The target is a DUF1840 domain-containing protein from Gammaproteobacteria.

Target sequence: MLIKFRGENTGSIQMFGQHAQELLRLMGTSGSEKGALMAEDVPGALAKLEAAIEARKVQDAAATEAAEADAEEAKAEGHDAEPPGPALSTRAVPLIELLKQAVATDSYVMWGP

Starting nanobody, numbered sequentially along the chain: QVQLVESGGRLVQTGGSLRLSCAASGDTFSITLVGWFRQAPGKEREFVAAIEFADDDEYYADSVAGRFTISRDNAKNTVALQMNSLKPEDTAIYYCAAYVRLSNGRTYRYWGQGTQVTVSS

Backbone model:
């Protein structure tokens, strides 16, 4: 399931619901798959998300390194390897950019399926 | 300019129901969204519910989801908040806000003066 995020005066982004809900919890929301932040609440949510993502970068980097080694090993054995998906810190980048645009334009942000 | 007038706030018992109304007047054609917010004594104003005018899509805070319903009557230029299964923690001044997109591309917010809802235990 995809969740679409949009700001009042921003573009939109989509991501898989599991990742979206995790980022939503890091923003200080409940993690519900449908919701809204009014313009006055967006700066606080952005700050919470940025702090949480910074704290996770070391963990995500280590997990990415291990997954890349596994994928390279599978490729060397002649297998059809599917690399792991991006780390949560990488998946967060478009949402952080959307939230920054919403702050700059004093916009509300909404999300849902 | 948009003017908003809330009505319907009163004292109700726990478990009761109440319907708030937000009447919009003035330059209402540019309204993109109307939301309900509430502020209890000593707390910050919090989001309750919103309805987008483009497609009537509805948004709810988790604390009210399943109990409150936002709706719009275009013929009357009103947005209603039906509040069921009321709890003492729903006690607050309820405000509606209209979000208006102007020709410069910016969105402006207009607030009503509020209506008091009190839920007794």
């Amino acid at each position: 399931m995809l969740i679409k995020f949009r700001g009042e005066n921003t573009g939109s982004i989509q991501m898989f619901g599991q990742h979206a809900q995790e980022l939503l919890r890091l923003m200080g929301t409940s993690g519900s798959e449908k919701g809204a932040l009014m313009a006055e609440d967006v700066p606080g949510a952005l700050a919470k998300l940025e702090a949480a993502i910074e704290a996770r970068k070391v963990q995500d980097a280590a997990a990415t390194e291990a997954a890349e080694a596994d994928a390279e090993e599978a490729k060397a054995e002649g297998h059809d390897a599917e690399p792991p998906g991006p780390a949560l810190s990488t998946r967060a980048v478009p949402l952080i950019e959307l939230l920054k645009q919403a702050v700059a334009t004093d916009s509300y942000v909404m999300w849902g399926p | 300019q948009v003017q908003l007038v809330e009505s319907g706030g009163r004292l109700v018992q726990t478990g009761g129901s109440l319907r708030l109304s937000c009447a919009a007047s003035g330059d209402t054609f540019s309204i993109t969204l109307v939301g309900w917010f509430r502020q209890a004594p000593g707390k910050e104003r919090e989001f309750v519910a919103a309805i987008e005018f483009a497609d009537d899509d509805e948004y709810y805070a988790d604390s009210v989801a399943g109990r409150f319903t936002i709706s719009r009557d275009n013929a009357k230029n009103t947005v209603a908040l039906q509040m069921n299964s009321l709890k003492p923690e729903d006690t607050a001044i309820y405000y509606c806000a209209a979000y208006v997109r102007l020709s410069n591309g910016r969105t402006y917010r207009y607030w009503g003066q509020g209506t008091q809802v009190t839920v007794s235990s």

Every structure and every change in binding described here is a prediction, and none has been measured.

We begin with serine in place of the nanobody's Ala54, and computed binding holds level. Neither side chain at this CDR2 position keeps contact with the target, so the added hydroxyl has no partner there. The starting design remains our template, the best so far, on which each round builds.

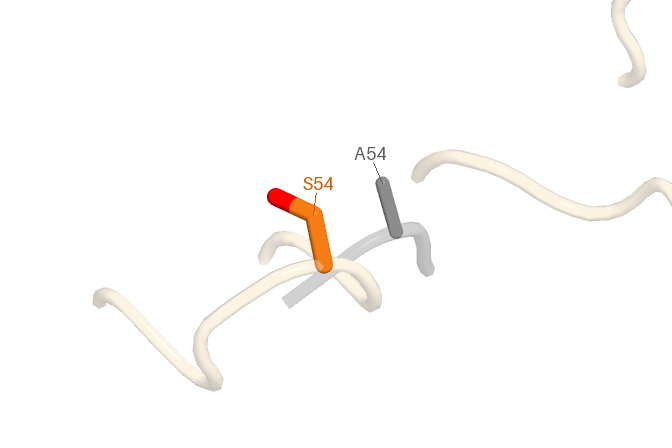
Serine in place of Ala54, with no target residue near enough to draw; in close-ups, old side chains are gray, new ones orange and target residues blue. Only one of the repeated predictions is pictured each time, with dashes for its possible hydrogen bonds; some don't hold up in repeat predictions, and the text doesn't count them.

Next comes arginine in place of Tyr99, in CDR3, which is predicted to destabilize the complex severely. The tyrosine rests against the target's Met38 and Tyr108, while the mutant has no reliable binding position. In this setting, a flexible, charged side chain may be a poor substitute for the ring. We keep the template.

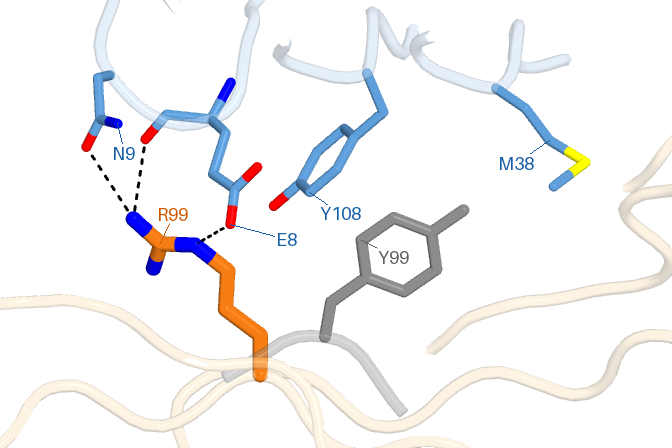
Arginine in place of Tyr99, near target Glu8, Met38 and Tyr108.

Now take phenylalanine in place of Tyr59, serine in place of Tyr99, glutamine in place of Arg101 and asparagine in place of Arg106. Computed binding goes down sharply. In the template, Tyr59 hydrogen-bonds to the target's Arg6, and Arg101 to the backbone of target Glu8. Phenylalanine lacks the hydroxyl, and serine cannot fill the space of a ring. But the mutant's placement is uncertain, and we cannot separate the causes.

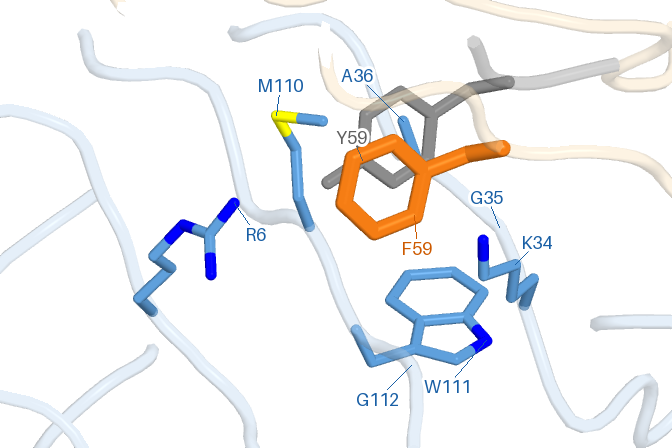
Phenylalanine in place of Tyr59, near target Arg6, Lys34 and Met110.

Aspartate in place of Thr32, phenylalanine in place of Thr107 and asparagine in place of Arg109 are together predicted to destabilize the complex greatly. Thr107 normally hydrogen-bonds to the target's Glu8, and Arg109 forms a salt bridge with target Asp106. The mutations remove both groups and put a negative charge near Glu8. Any of this could matter, and no dependable model of the complex emerges.

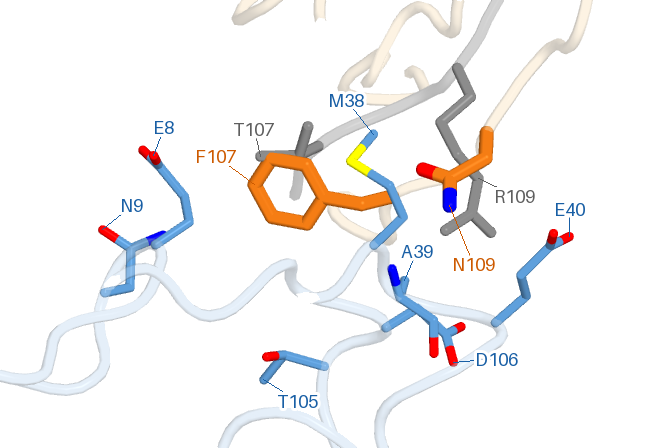
Phenylalanine in place of Thr107 and asparagine in place of Arg109, near target Glu8, Glu40 and Asp106.

With only glycine in place of Arg109, computed binding goes down, and again the nanobody cannot be placed reliably. The salt bridge to the target's Asp106 probably helps hold this template, although glycine may also loosen CDR3. Arg109 stays.

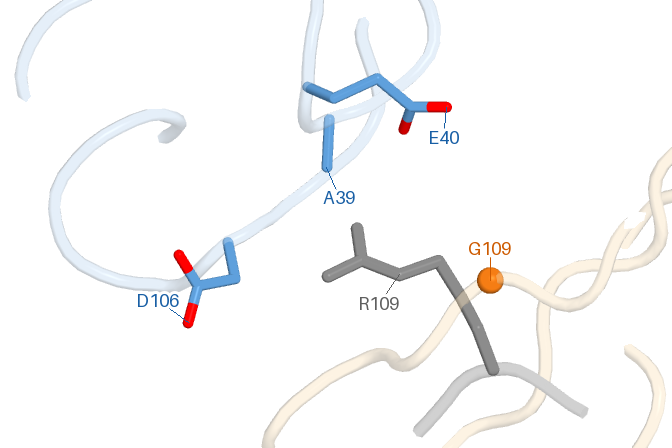
Glycine in place of Arg109, near target Ala39, Glu40 and Asp106.

The next round puts isoleucine in place of Tyr59, threonine in place of Arg106 and glycine in place of Thr107. Computed binding is about the same. Isoleucine still covers the target's Lys34 and Met110, but the hydrogen bonds to target Arg6 and Glu8 from these positions disappear. Elsewhere, the nanobody's Asp57 and Glu58 release target Lys34, while its Arg45 gains a salt bridge to target Asp41. Gains and losses may cancel, and the template stands.

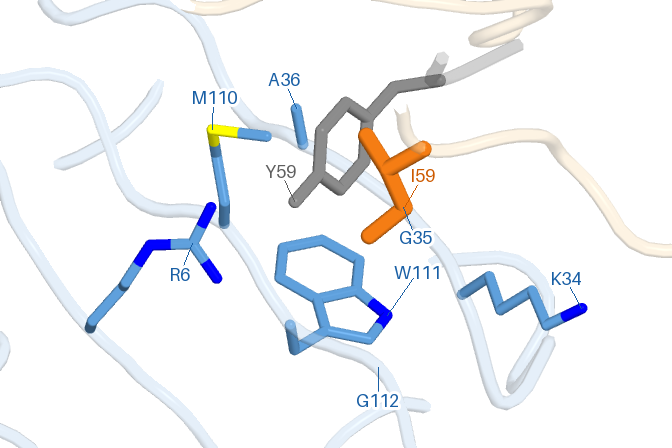
Isoleucine in place of Tyr59, near target Arg6, Lys34 and Met110.

Consider tyrosine in place of Leu33, asparagine in place of Tyr59 and isoleucine in place of Arg109. Computed binding goes down steeply, leaving no trustworthy arrangement of the pair. Leu33, in CDR1, fits against the target's Tyr108 and Met110, where a ring may be too bulky. Asparagine offers less nonpolar surface than Tyr59, and isoleucine cannot form a salt bridge. None is carried forward.

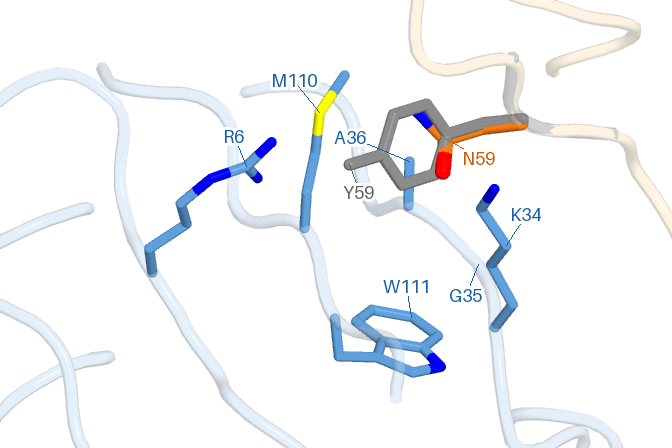
Asparagine in place of Tyr59, with the variant overlaid on the earlier pose, near target Arg6, Lys34 and Met110.

Then we have serine in place of Thr32, tyrosine in place of Arg106, histidine in place of the nanobody's Tyr108 and glutamine in place of Arg109. This set is predicted to destabilize the complex heavily, and its binding position is unresolved. The first three original residues touch the target lightly or not at all. Losing Arg109's bridge to target Asp106 is the obvious suspect, though it may not explain the whole drop.

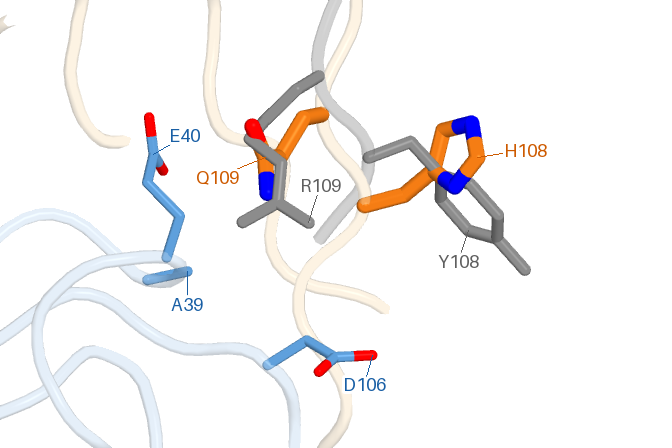
Glutamine in place of Arg109 and histidine in place of the nanobody's Tyr108, near target Ala39, Glu40 and Asp106.

With serine in place of Thr32, threonine in place of Leu33, glutamine in place of Arg106 and valine in place of Arg109, computed binding goes down a long way. Threonine is shorter and more polar than the leucine lying against target Tyr108 and Met110, and valine has no charge to offer target Asp106. Without a credible structure, these remain inferences. The template is unchanged.

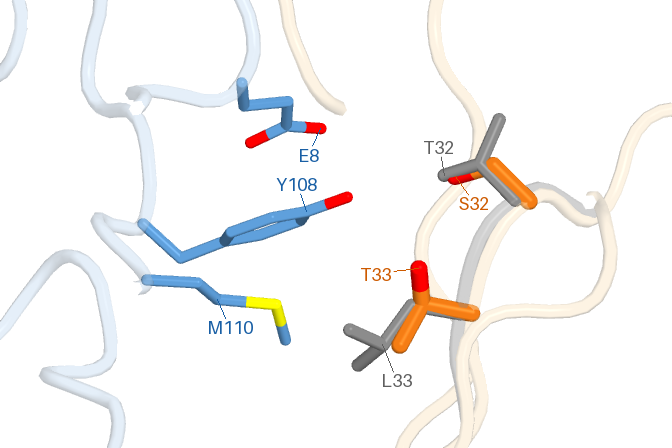
Threonine in place of Leu33 and serine in place of Thr32, with the variant overlaid on the earlier pose, near target Glu8, Tyr108 and Met110.

Now we combine threonine in place of Ile31, valine in place of Phe53, arginine in place of Tyr99 and threonine in place of Arg109. The combination is predicted to stabilize the complex and becomes the template. Positions 31 and 53 stay off the target. Arg99 forms salt bridges with the target's Glu8 and Asp106, while Thr109 settles against target Met38, which Tyr99 used to cover.

The two positions seem to trade jobs, which could explain why arginine at 99 is tolerated here but not alone. In the framework, Glu44 and Arg45 also gain salt bridges to target Lys48 and Asp41, as Asp57 and Glu58 let go of target Lys34. No single mutation can claim the credit.

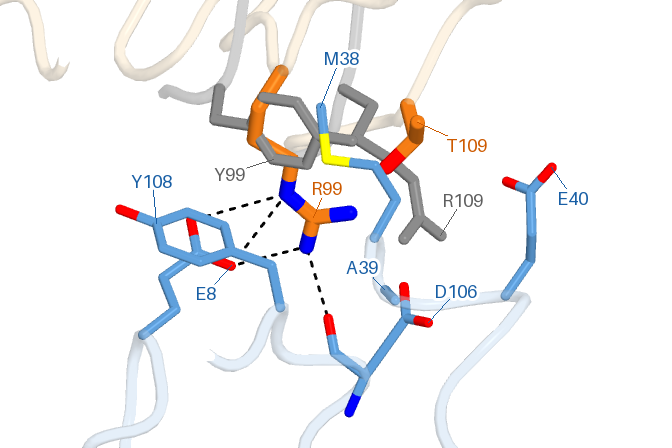
Arginine in place of Tyr99 and threonine in place of Arg109, near target Glu8, Met38, Asp106 and Tyr108.

Serine in place of Asn104 leaves computed binding essentially unchanged. Neither small polar residue at this CDR3 position engages the target steadily, and we keep the asparagine.

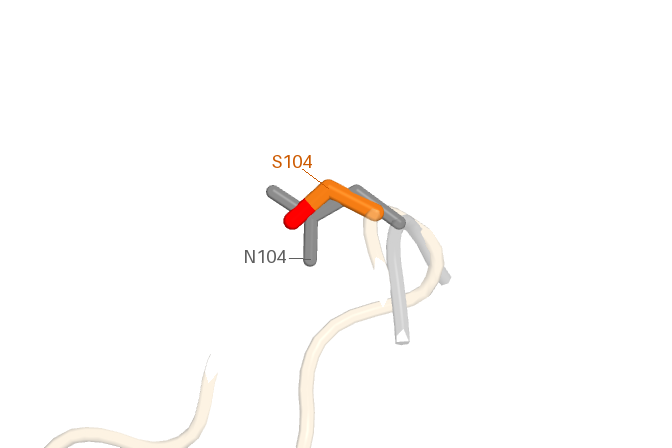
Serine in place of Asn104, with no target residue near enough to draw.

Next, valine in place of Ala50, serine in place of Ala54 and tyrosine in place of Arg99: computed binding goes up. Valine, in CDR2, reaches the target's Ala36, which alanine did not. Tyr99 lies against target Glu8 and Tyr108 and hydrogen-bonds to Glu8, while the nanobody's Arg101 takes over the salt bridge to that glutamate. Ser54 stays clear of the target. Added nonpolar contact with a preserved charge pair may explain the gain, and this is our new template.

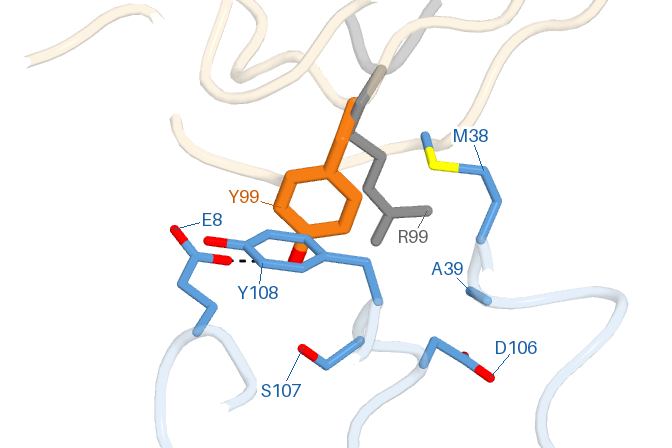
Tyrosine in place of Arg99, near target Glu8, Asp106 and Tyr108.

Tyrosine in place of Leu33, asparagine in place of Tyr59 and phenylalanine in place of Tyr99 are predicted to destabilize the complex substantially. The nanobody docks differently. Position 33 leaves the target's Met38, Tyr108 and Met110 for Glu40, and position 99 moves from target Glu8 and Tyr108 to Ala36 and Met38. Asn59 has no lasting contact. The new contacts apparently do not repay the old ones, so the template stays.

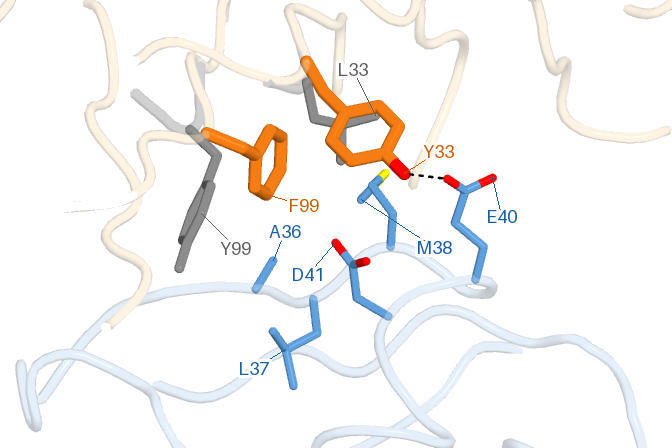
Phenylalanine in place of Tyr99 and tyrosine in place of Leu33, with the old binder overlaid on the new pose, near target Ala36, Met38 and Glu40.

With alanine in place of Val50, computed binding goes down sharply, and the complex can no longer be modelled with confidence. This reversal isolates one of the earlier mutations. Valine's extra methyl groups probably fill a gap over the target's Ala36, and this template appears to depend on them. We retain Val50.

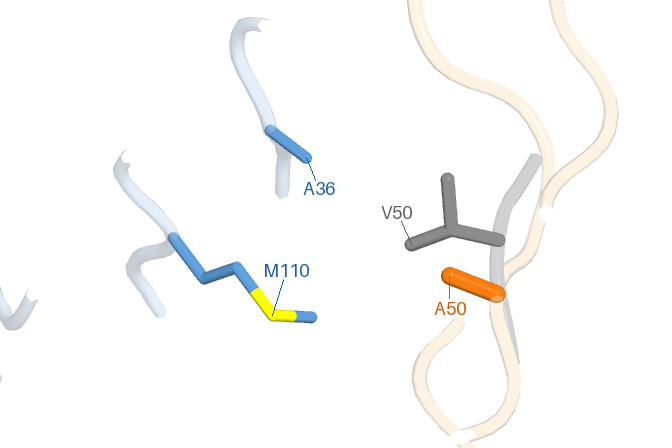
Alanine in place of Val50, near target Ala36 and Met110.

Isoleucine in place of Leu33, serine in place of Ala98 and leucine in place of Tyr99 are predicted to destabilize the complex strongly. Isoleucine keeps the target's Tyr108 and Met110 but misses Met38, and Ser98 loses alanine's light touch on that methionine. Leu99 keeps target Tyr108 but gives up Glu8. Val50 also slips off target Ala36. Shape seems to matter as much as hydrophobicity, and the set is dropped.

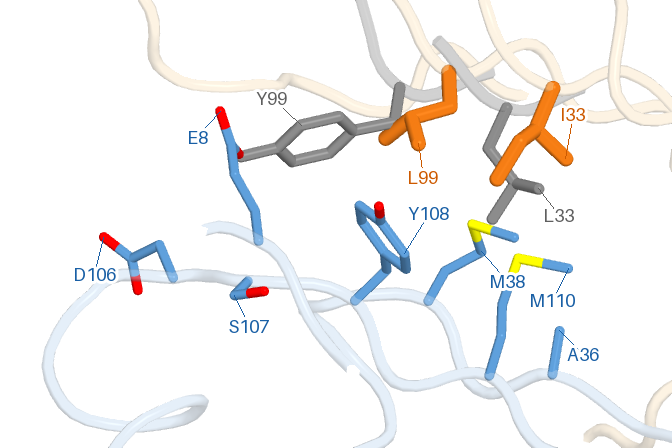
Isoleucine in place of Leu33 and leucine in place of Tyr99, near target Glu8, Met38, Tyr108 and Met110.

With threonine in place of Val34, in CDR1, computed binding goes up, and the mutation is kept. Neither residue holds onto the target, so the contacts do not explain the gain. An effect on the neighbouring Leu33 is possible, but only a guess.

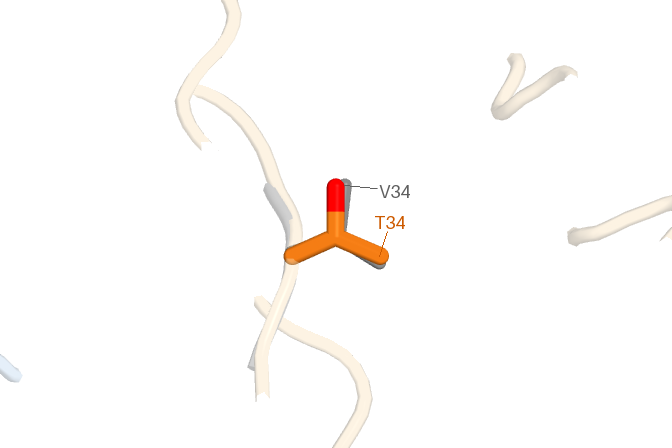
Threonine in place of Val34, with no target residue near enough to draw.

That gives the best design overall, carrying Thr31, Thr34, Val50, Val53, Ser54 and Thr109. It is predicted to bind far better than the start, with moderate confidence in the modelled interface.

Its sequence is: QVQLVESGGRLVQTGGSLRLSCAASGDTFSTTLTGWFRQAPGKEREFVAVIEVSDDDEYYADSVAGRFTISRDNAKNTVALQMNSLKPEDTAIYYCAAYVRLSNGRTYTYWGQGTQVTVSS

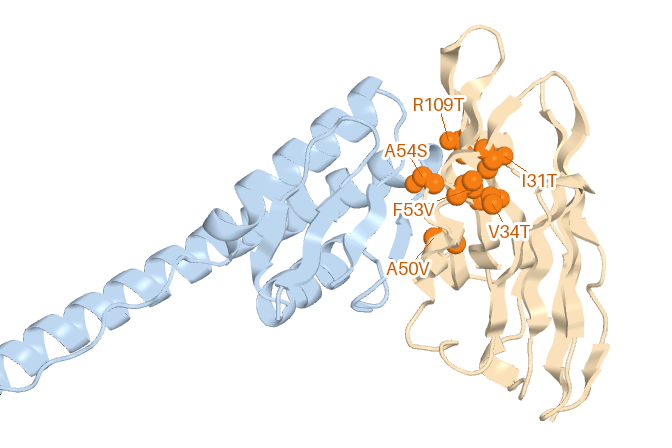
The final complex, with the target pale blue, the nanobody pale orange and the side chains that differ from the start as orange spheres.

So what does this target want? The predictions favor close nonpolar cover over its Ala36, Met38, Tyr108 and Met110. On the nanobody, that means leucine at 33, valine at 50 and tyrosine at 99, supported by Phe37, Phe47, Ala97, Thr109 and Trp111. Around that patch, they favor complementary polar groups: the nanobody's Glu52 and Tyr59 for target Arg6, Glu44 for target Lys48, Arg45 for target Asp41, and Trp111 for target Glu40.

They argue against shrinking Val50, and against combinations that reshape Leu33 or put a small polar residue at 59. Positions 99 and 109 are best chosen together: arginine at 99 alone fares badly, and giving up Arg109 pays off only in the combination where threonine covers target Met38 and another arginine serves the nearby acidic residues.